# Shaping a minibinder for an MSF1 domain

Target, an MSF1 domain-containing protein from Magnaporthaceae (possibly one domain of it): MKVFSNTETFNYSWEEVSTANWLKYCPWNDKSTHVIAVDTLSRSIDEASGMLRTERLITCRQSAPEWVRKLLGASNSDNYVFEVSYVDPTSRTVTMVSQNLTWSNLINVQETVVYKPLNDHQTQFVQDAKITALCGGWQRIRNSIEDALVTRFRENAVKGREGFECVLAMSRRAFAEERARQVTMPQ

Starting minibinder, 66 residues: MSFLELVREVIDLIEELSKRGKKDESDFFDFRLFRPVILYSSGKKEEALEQLKELYEEAKEELERR

Co-folded model of the target and the binder:
């Protein structure tokens, strides 16, 4: 098992980051080109706590290195990921837990992402991924598969942050324009 | 009607749109559902309720279209 961990700070409120996080799966987001489809499978709200729980199936273009795909026998398969997200009003957090469905008997990838407020103007992003190669064969090969996927997570985190900053900036501009219109048209 | 009760009503409308094969519409309303919930969680309850009421009426109108 190998672990990838990433903690970042966004200079945007929790409300802004949480809203923008939802927008990252929209088809018009040009930074999500590896995502082929997003299907919401269920959505529910717990009236006692107010927690919104959403289940999604995410279809991705396979991004593992070709040598890994060939070893796992999956060179031409799309990658299916099951995601559960929670919006928790009590703790004021957004949590996403993801699990690979494709090749789950050969490799296990579990990802947890949390957005939580640091203060009124900043949000902390915490990302953890656990990668375990379950395939048969030599331990050195399993370790190499895990290392390759950790490297892929690190590379994707850089690109993902850049794309998300673009969404945040555009979202902030749109809200600023909306507020300016409301001030000039009192209601 | 409470905010959480209205969220449930909107969720039911979105699920019905999906069952009728109006997936683009159900995805659009799914996207819009989160902002009222985030606003409510941030303490902006009146704004959240207004946005949710608008969403409810729009989803209901879309469901009534052929």
């Amino acid at each position: 098992m190998k672990v990838f961990s990433n903690t970042e700070t966004f200079n945007y409120s929790w409300e802004e980051v949480s809203t923008a996080n939802w927008l990252k799966y929209c088809p018009w987001n040009d930074k999500s080109t590896h995502v082929i489809a997003v299907d919401t499978l269920s959505r529910s709200i717990d009236e006692a706590s107010g927690m919104l729980r959403t289940e999604r199936l995410i279809t991705c273009r396979q991004s593992a290195p070709e040598w890994v795909r060939k070893l796992l026998g999956a060179s031409n398969s799309d990658n299916y990921v099951f995601e559960v997200s929670y919006v928790d009003p009590t703790s004021r957090t957004v949590t996403m837990v993801s699990q690979n469905l494709t090749w789950s008997n050969l490799i296990n990838v579990q990802e947890t992402v949390v957005y939580k407020p640091l203060n009124d103007h900043q949000t902390q992003f915490v990302q953890d991924a656990k990668i375990t190669a379950l395939c048969g064969g030599w331990q050195r090969i399993r370790n190499s598969i895990e290392d390759a996927l950790v490297t892929r997570f690190r590379e994707n985190a850089v690109k993902g942050r850049e794309g998300f900053e673009c969404v945040l900036a555009m979202s902030r501009r749109a809200f600023a324009e909306e507020r300016a219109r409301q001030v000039t048209m009192p209601q | 009607m409470s905010f959480l009760e209205l969220v449930r009503e909107v969720i039911d409308l979105i699920e019905e749109l999906s069952k009728r094969g109006k997936k683009d519409e159900s995805d659009f309303f799914d996207f819009r559902l989160f902002r009222p919930v985030i606003l409510y969680s941030s303490g902006k309850k009146e704004e959240a309720l207004e946005q949710l009421k608008e969403l409810y009426e729009e989803a209901k109108e879309e469901l009534e279209r052929r």

The site spans target helices bearing Trp14, Glu15, Ser18, Trp22 and Phe175, strands bearing Arg43, Ile45 and Val87, and loops bearing Glu47 and Pro89. Nothing here is measured: all structures and outcomes are computed.

Each mutant changes binder residues in the baseline, the best design so far. The first baseline is the starting design, which has no reliable placement on the target.

## 1. Positions 14, 23 and 37

Problem: Does changing isoleucine 14 to leucine, lysine 23 to glutamate and valine 37 to isoleucine improve predicted binding?

Solution: No, it is about the same, so the baseline stays. Two conservative swaps and a charge reversal leave the binder's placement uncertain.

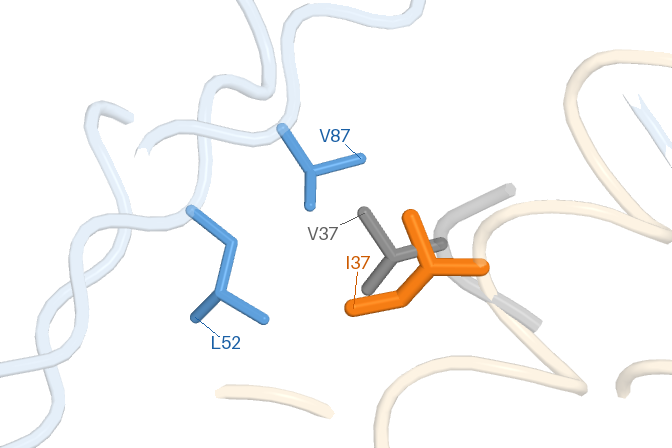
Valine 37 to isoleucine near target Leu52 and Val87, with the old side chain gray, the new one orange and target residues blue. These views use one predicted model apiece and draw its polar contacts as dashes; the text follows the consensus of the predictions, so the two can differ.

## 2. Positions 8, 11 and 34

Problem: Do arginine 8 to lysine, isoleucine 11 to glutamine and phenylalanine 34 to valine hurt or help modelled binding?

Solution: They hurt. The first two helices each lose hydrophobic surface, which may matter, but there are no dependable contacts to confirm it.

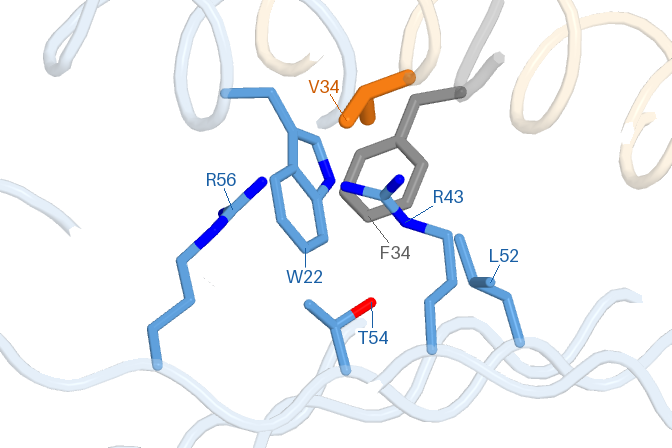
Phenylalanine 34 to valine, near target Trp22, Arg43 and Leu52.

## 3. Positions 4, 15 and 31

Problem: Is the effect of leucine 4 to arginine, glutamate 15 to phenylalanine and phenylalanine 31 to tyrosine on predicted affinity positive, negative or null?

Solution: Roughly null. The first helix becomes more positive and the second gains a hydroxyl, yet no clear binding mode emerges.

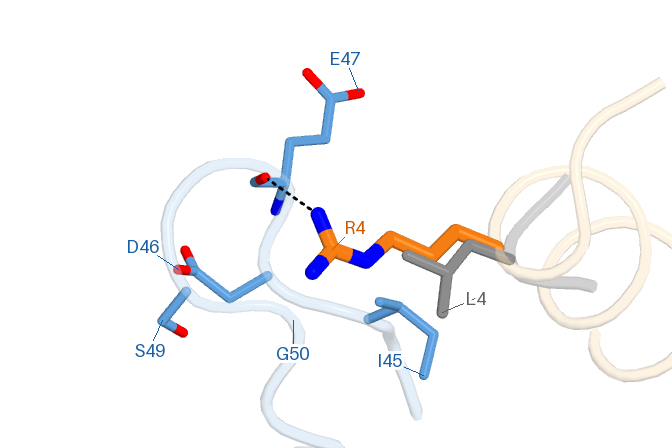
Leucine 4 to arginine, near target Ile45, Asp46 and Glu47.

## 4. Positions 23, 34 and 35

Problem: For computed binding, is the mutant with lysine 23 to alanine, phenylalanine 34 to lysine and arginine 35 to aspartate an upgrade or a downgrade?

Solution: A downgrade. The second helix loses a ring and has its charges rearranged; without a trustworthy pose, the cause stays open.

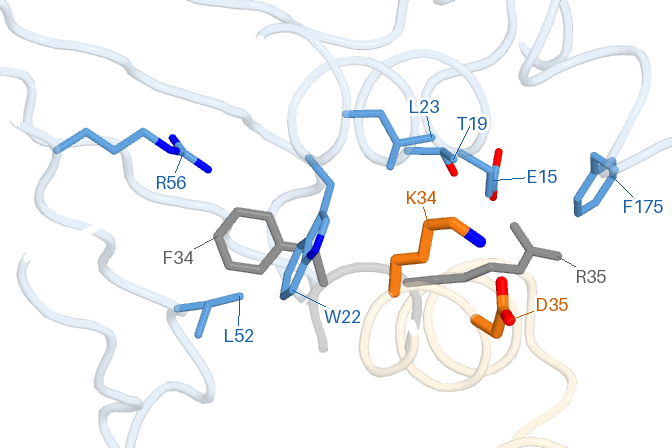
Phenylalanine 34 to lysine and arginine 35 to aspartate, near target Glu15, Trp22 and Phe175.

## 5. Positions 15, 35 and 41

Problem: Are glutamate 15 to lysine, arginine 35 to tyrosine and serine 41 to lysine expected to make a better binder?

Solution: No, a worse one. Net charge becomes more positive, but neither design docks clearly enough for contacts to explain the loss.

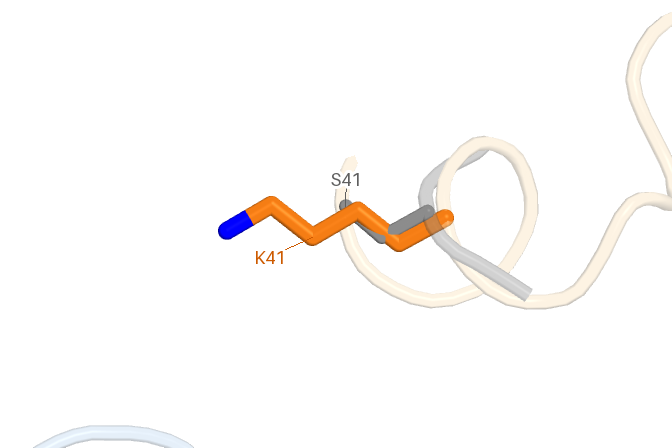
Serine 41 to lysine, with the old binder laid onto the new pose and no target residue close enough to draw.

## 6. Positions 15, 34 and 37

Problem: Do glutamate 15 to aspartate, phenylalanine 34 to tryptophan and valine 37 to glutamate help or hurt predicted binding?

Solution: They hurt. A bulkier ring or a new charge may suit the second helix poorly, though the interface remains unresolved.

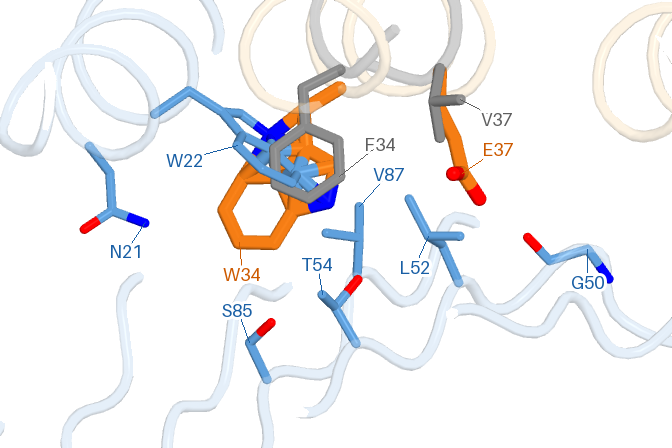
Phenylalanine 34 to tryptophan and valine 37 to glutamate, near target Trp22, Leu52 and Val87.

## 7. Positions 23, 35 and 42

Problem: What effect do lysine 23 to arginine, arginine 35 to asparagine and serine 42 to tyrosine have on modelled affinity?

Solution: A negative one, with placement still uncertain. Every mutant replacing binder Arg35 has lost ground, which hints at a role for it, although other changes always come along.

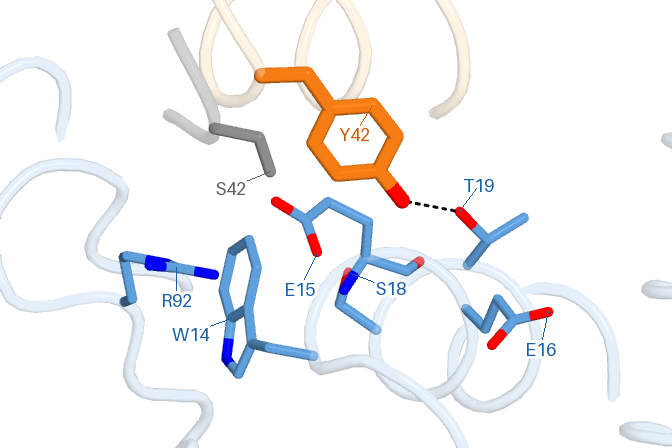
Serine 42 to tyrosine, near target Trp14, Glu15 and Arg92.

## 8. Positions 4, 15 and 34

Problem: Do leucine 4 to alanine, glutamate 15 to leucine and phenylalanine 34 to leucine upgrade or downgrade predicted binding?

Solution: They downgrade it. Positions 4 and 34 stay nonpolar but shrink, and no firm contacts show whether that is responsible.

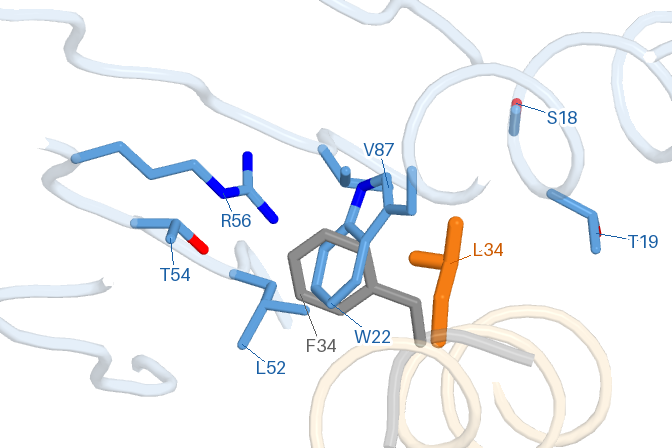
Phenylalanine 34 to leucine, near target Ser18, Trp22 and Val87.

## 9. Positions 8, 14 and 38

Problem: Does changing arginine 8 to lysine, isoleucine 14 to alanine and isoleucine 38 to valine strengthen computed binding?

Solution: No, it weakens it. Charge is preserved and two hydrophobic side chains are trimmed, but the pose is too doubtful to supply a reason.

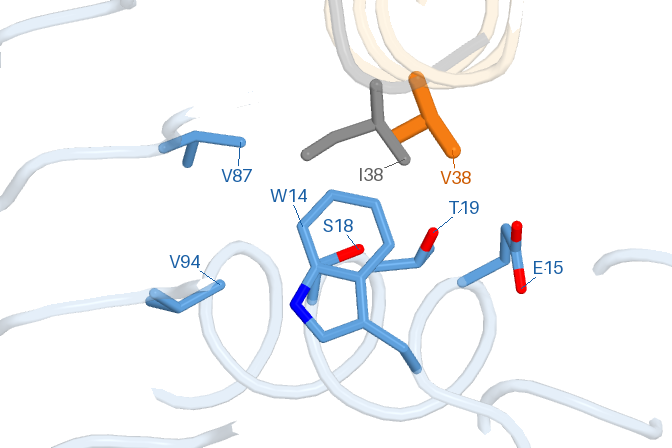
Isoleucine 38 to valine, near target Trp14, Glu15 and Ser18.

## 10. Positions 14, 38 and 41

Problem: Do isoleucine 14 to alanine, isoleucine 38 to valine and serine 41 to alanine hurt or help predicted binding?

Solution: Neither, and the starting design remains the baseline. Compared with mutant 9, keeping binder Arg8, adding Ala41 or both avoids the loss, though the binder still lacks a settled position.

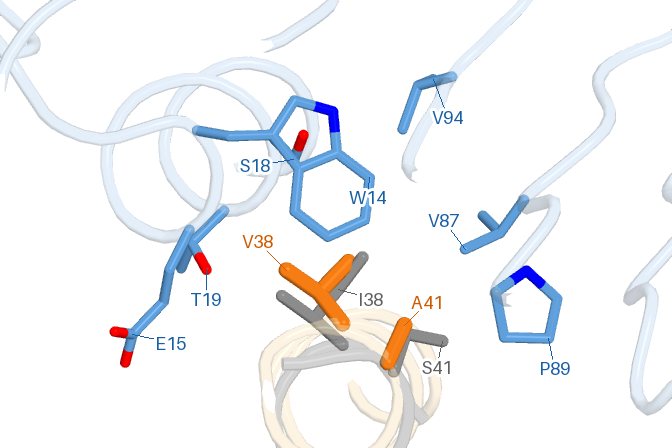
Isoleucine 38 to valine and serine 41 to alanine, near target Trp14, Val87 and Pro89.

## 11. Positions 4, 15 and 42

Problem: Is the effect of leucine 4 to isoleucine, glutamate 15 to tyrosine and serine 42 to alanine on computed affinity positive, negative or null?

Solution: Strongly positive, and all three changes enter the baseline. The binder now has a well-defined pose. Its Ile4, on the first helix, rests against target Ile45, Glu47 and Gly50, while its Ala42, on the second, meets target Trp14. A small nonpolar side chain plausibly suits that ring.

Binder Tyr15 makes no consistent target contact, so any contribution may be indirect. No change can be credited alone.

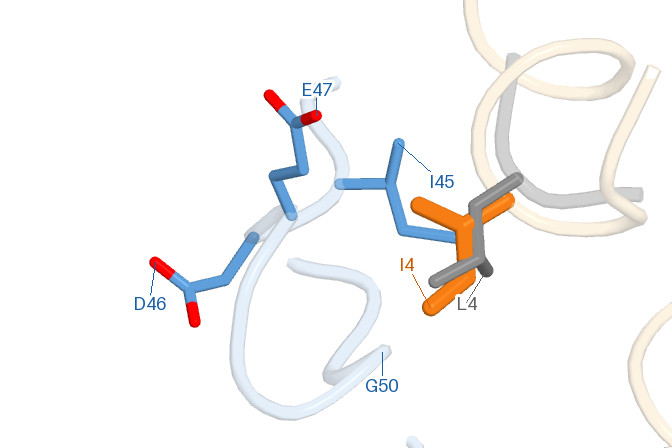
Leucine 4 to isoleucine, near target Ile45, Glu47 and Gly50.

## 12. Positions 7, 34 and 38

Problem: For modelled binding, are valine 7 to histidine, phenylalanine 34 to leucine and isoleucine 38 to leucine an upgrade or a downgrade?

Solution: A large downgrade. In the baseline, binder Val7 touches target Ile45, binder Phe34 lies against target Thr19, Trp22 and Leu23, and binder Ile38 meets target Glu15 and Ser18. The mutant loses its defined pose, perhaps because polar histidine and differently shaped leucines cannot reproduce that packing.

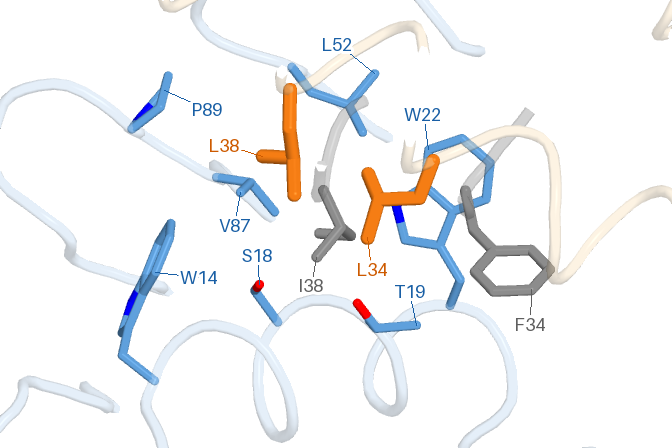
Phenylalanine 34 to leucine and isoleucine 38 to leucine, near target Trp14, Ser18 and Trp22.

## 13. Positions 30, 31 and 40

Problem: Are aspartate 30 to glutamate, phenylalanine 31 to leucine and tyrosine 40 to glutamine predicted to make a better binder?

Solution: No, a far worse one, with no reliable placement. Baseline Asp30 hydrogen-bonds to target Thr40 and forms a salt bridge with target Arg43. Binder Phe31 nestles against target Trp22, Leu23, Cys26 and Trp28, and binder Tyr40 against target Pro89. Removing two rings probably costs packing, and the longer acid may fit its partners less well.

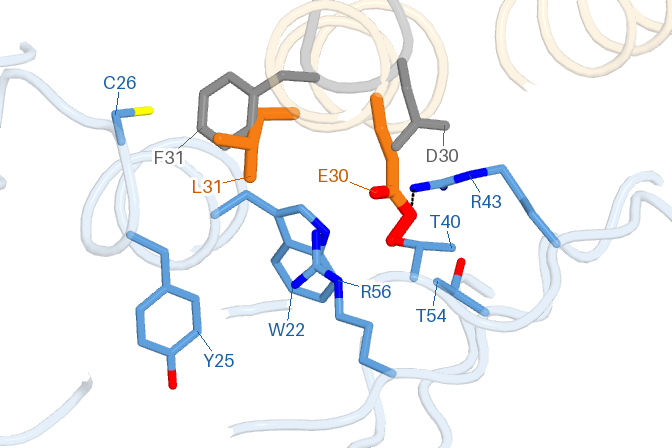
Phenylalanine 31 to leucine and aspartate 30 to glutamate, near target Trp22, Thr40 and Arg43.

## 14. Positions 11, 34 and 43

Problem: Do isoleucine 11 to valine, phenylalanine 34 to leucine and glycine 43 to asparagine help or hurt computed binding?

Solution: They hurt greatly, and the pose becomes uncertain. Baseline Ile11 leans on target Arg43, while the binder's loop residue Gly43 only grazes target Arg92. As in mutant 12, the ring beside target Trp22 is removed, making position 34 a suspect without isolating it.

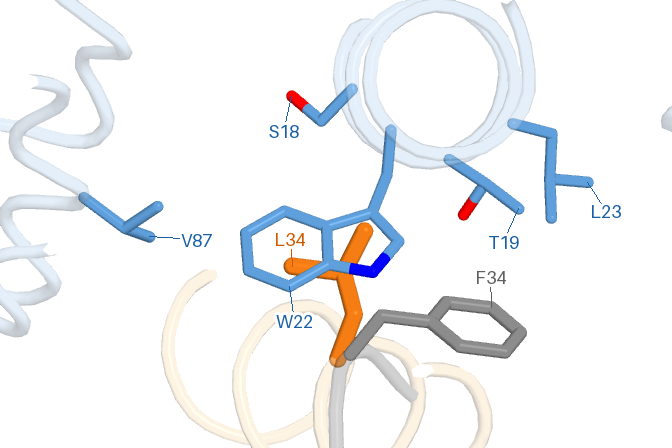
Phenylalanine 34 to leucine, near target Thr19, Trp22 and Leu23.

## 15. Positions 7, 26 and 34

Problem: What effect do valine 7 to alanine, serine 26 to glutamate and phenylalanine 34 to tyrosine have on predicted affinity?

Solution: A positive one, and this mutant becomes the baseline. Binder Ala7 still touches target Ile45. Where binder Ser26 had no steady partner, Glu26 forms a salt bridge with target Arg43. Binder Tyr34 keeps a ring against target Trp22, trades packing with Thr19 and Leu23 for Ser18 and Val87, and hydrogen-bonds to the Ser18 backbone. These polar links may explain the gain.

Elsewhere, binder Ile11 replaces Ile4 against target Ile45, binder Ile14 reaches target Arg43, and binder Lys23 hydrogen-bonds to the target Val38 backbone. Binder Phe31 loses its backbone hydrogen bond with target Trp22 and its contact with Cys26.

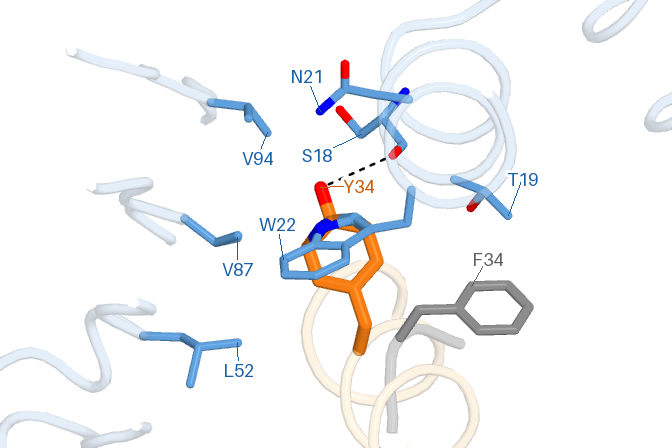
Phenylalanine 34 to tyrosine, near target Ser18, Trp22 and Val87.

## 16. Positions 8, 38 and 50

Problem: For predicted binding, are arginine 8 to lysine, isoleucine 38 to valine and glutamate 50 to arginine an upgrade or a downgrade?

Solution: A large upgrade, and all three are carried forward. Binder Lys8 keeps arginine's contact with target Ile45 and salt bridge with Glu47, and adds packing against that glutamate. Binder Val38 still meets target Glu15 and Ser18 but gives up Trp14 and Val87. Position 50, on the binder's third helix, has no steady target contact before or after.

Binder Asp30 now reaches target Trp22, and binder Phe31 reaches target Phe175, so the smaller valine may let the helix settle. Any such benefit seems to depend on context: mutants 9 and 10 carry Val38 without a gain, the former with Lys8 too.

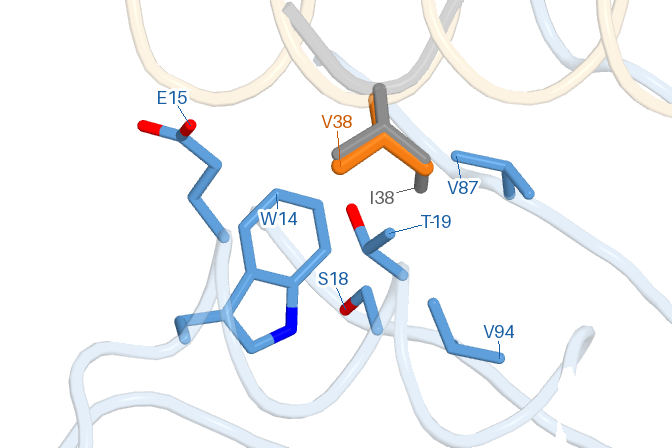
Isoleucine 38 to valine, near target Trp14, Glu15, Ser18 and Val87.

## 17. Positions 4, 14 and 38

Problem: Does changing isoleucine 4 to leucine, isoleucine 14 to phenylalanine and valine 38 to isoleucine improve modelled binding?

Solution: No, it makes it far worse. Binder Leu4 keeps target Gly50 but loses Glu47, binder Phe14 still meets target Arg43, and binder Ile38 regains target Trp14 and Val87. Binder Asp30 even adds a hydrogen bond to target Trp22 and a salt bridge with Arg56.

However, binder Ala7 leaves target Ile45, and binder Tyr40 leaves target Pro89. Extra bulk may unseat both helices, so added contacts need not mean a better fit.

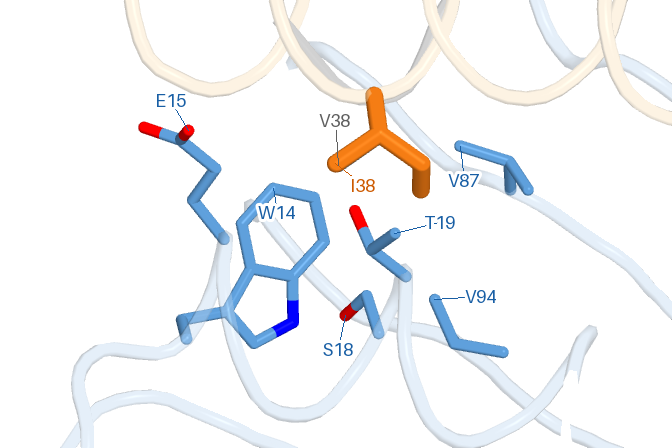
Valine 38 to isoleucine, near target Trp14, Glu15, Ser18 and Val87.

## 18. Positions 26, 38 and 41

Problem: Do glutamate 26 to tyrosine, valine 38 to leucine and serine 41 to leucine hurt or help predicted binding?

Solution: They hurt greatly, leaving no dependable pose, so the baseline stays. Tyrosine cannot replace binder Glu26's salt bridge with target Arg43. The leucines may also crowd the places where binder Val38 meets target Glu15 and Ser18, and binder Ser41 meets target Trp14 and Pro89.

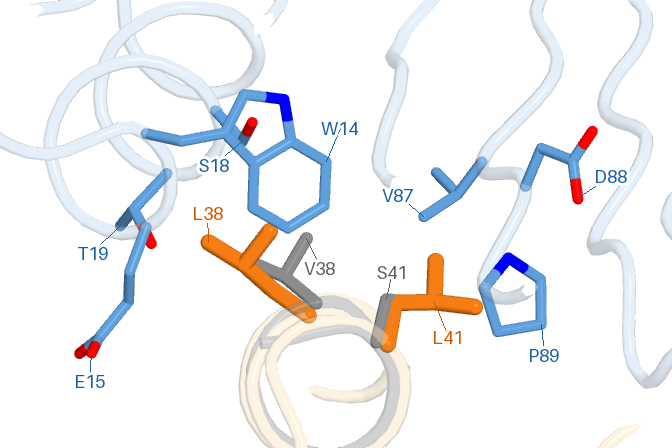
Serine 41 to leucine and valine 38 to leucine, with the mutant laid onto the baseline's pose near target Trp14, Ser18 and Pro89.

## The best design

Mutant 16 is the best overall, with a confidently modelled interface and far better predicted binding than the start. It accumulates Ile4, Ala7, Lys8, Tyr15, Glu26, Tyr34, Val38, Ala42 and Arg50.

Final sequence: MSFIELAKEVIDLIYELSKRGKKDEEDFFDFRLYRPVVLYSAGKKEEALRQLKELYEEAKEELERR

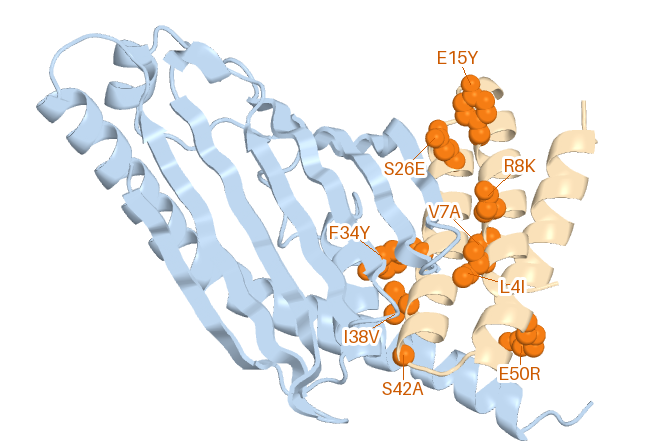
The final complex, target pale blue and binder pale orange, with side chains that differ from the start as orange spheres.

## What this target wants

Because the changes come in groups, preferences at single positions are inferences.

The binder's second helix carries most of the interface, and the predictions favor aromatic rings around target Trp22: binder Phe31, and Tyr34 with its hydrogen bond to target Ser18. Further along, binder Val37 covers target Leu52 and Val87, and binder Tyr40 meets target Pro89. Facing target Trp14, Glu15 and Ser18, they favor compact side chains: binder Val38, Ser41 and Ala42.

On the binder's first helix, they favor aliphatic Ile4, Ala7, Ile11 and Ile14 along the target stretch from Arg43 to Gly50.

They also favor matched charges: binder Glu26 and Asp30 against target Arg43, and binder Lys8, Lys23 and Lys44 against target Glu47, Asp39 and Glu15, respectively. Binder Arg35 hydrogen-bonds to target Thr19 and appears worth keeping despite the like charge of nearby target Arg179.

The predictions argue against removing the binder's rings at 31, 34 and 40, placing tryptophan at 34 or a charge at 37, and adding bulk at 38, 41 or 42.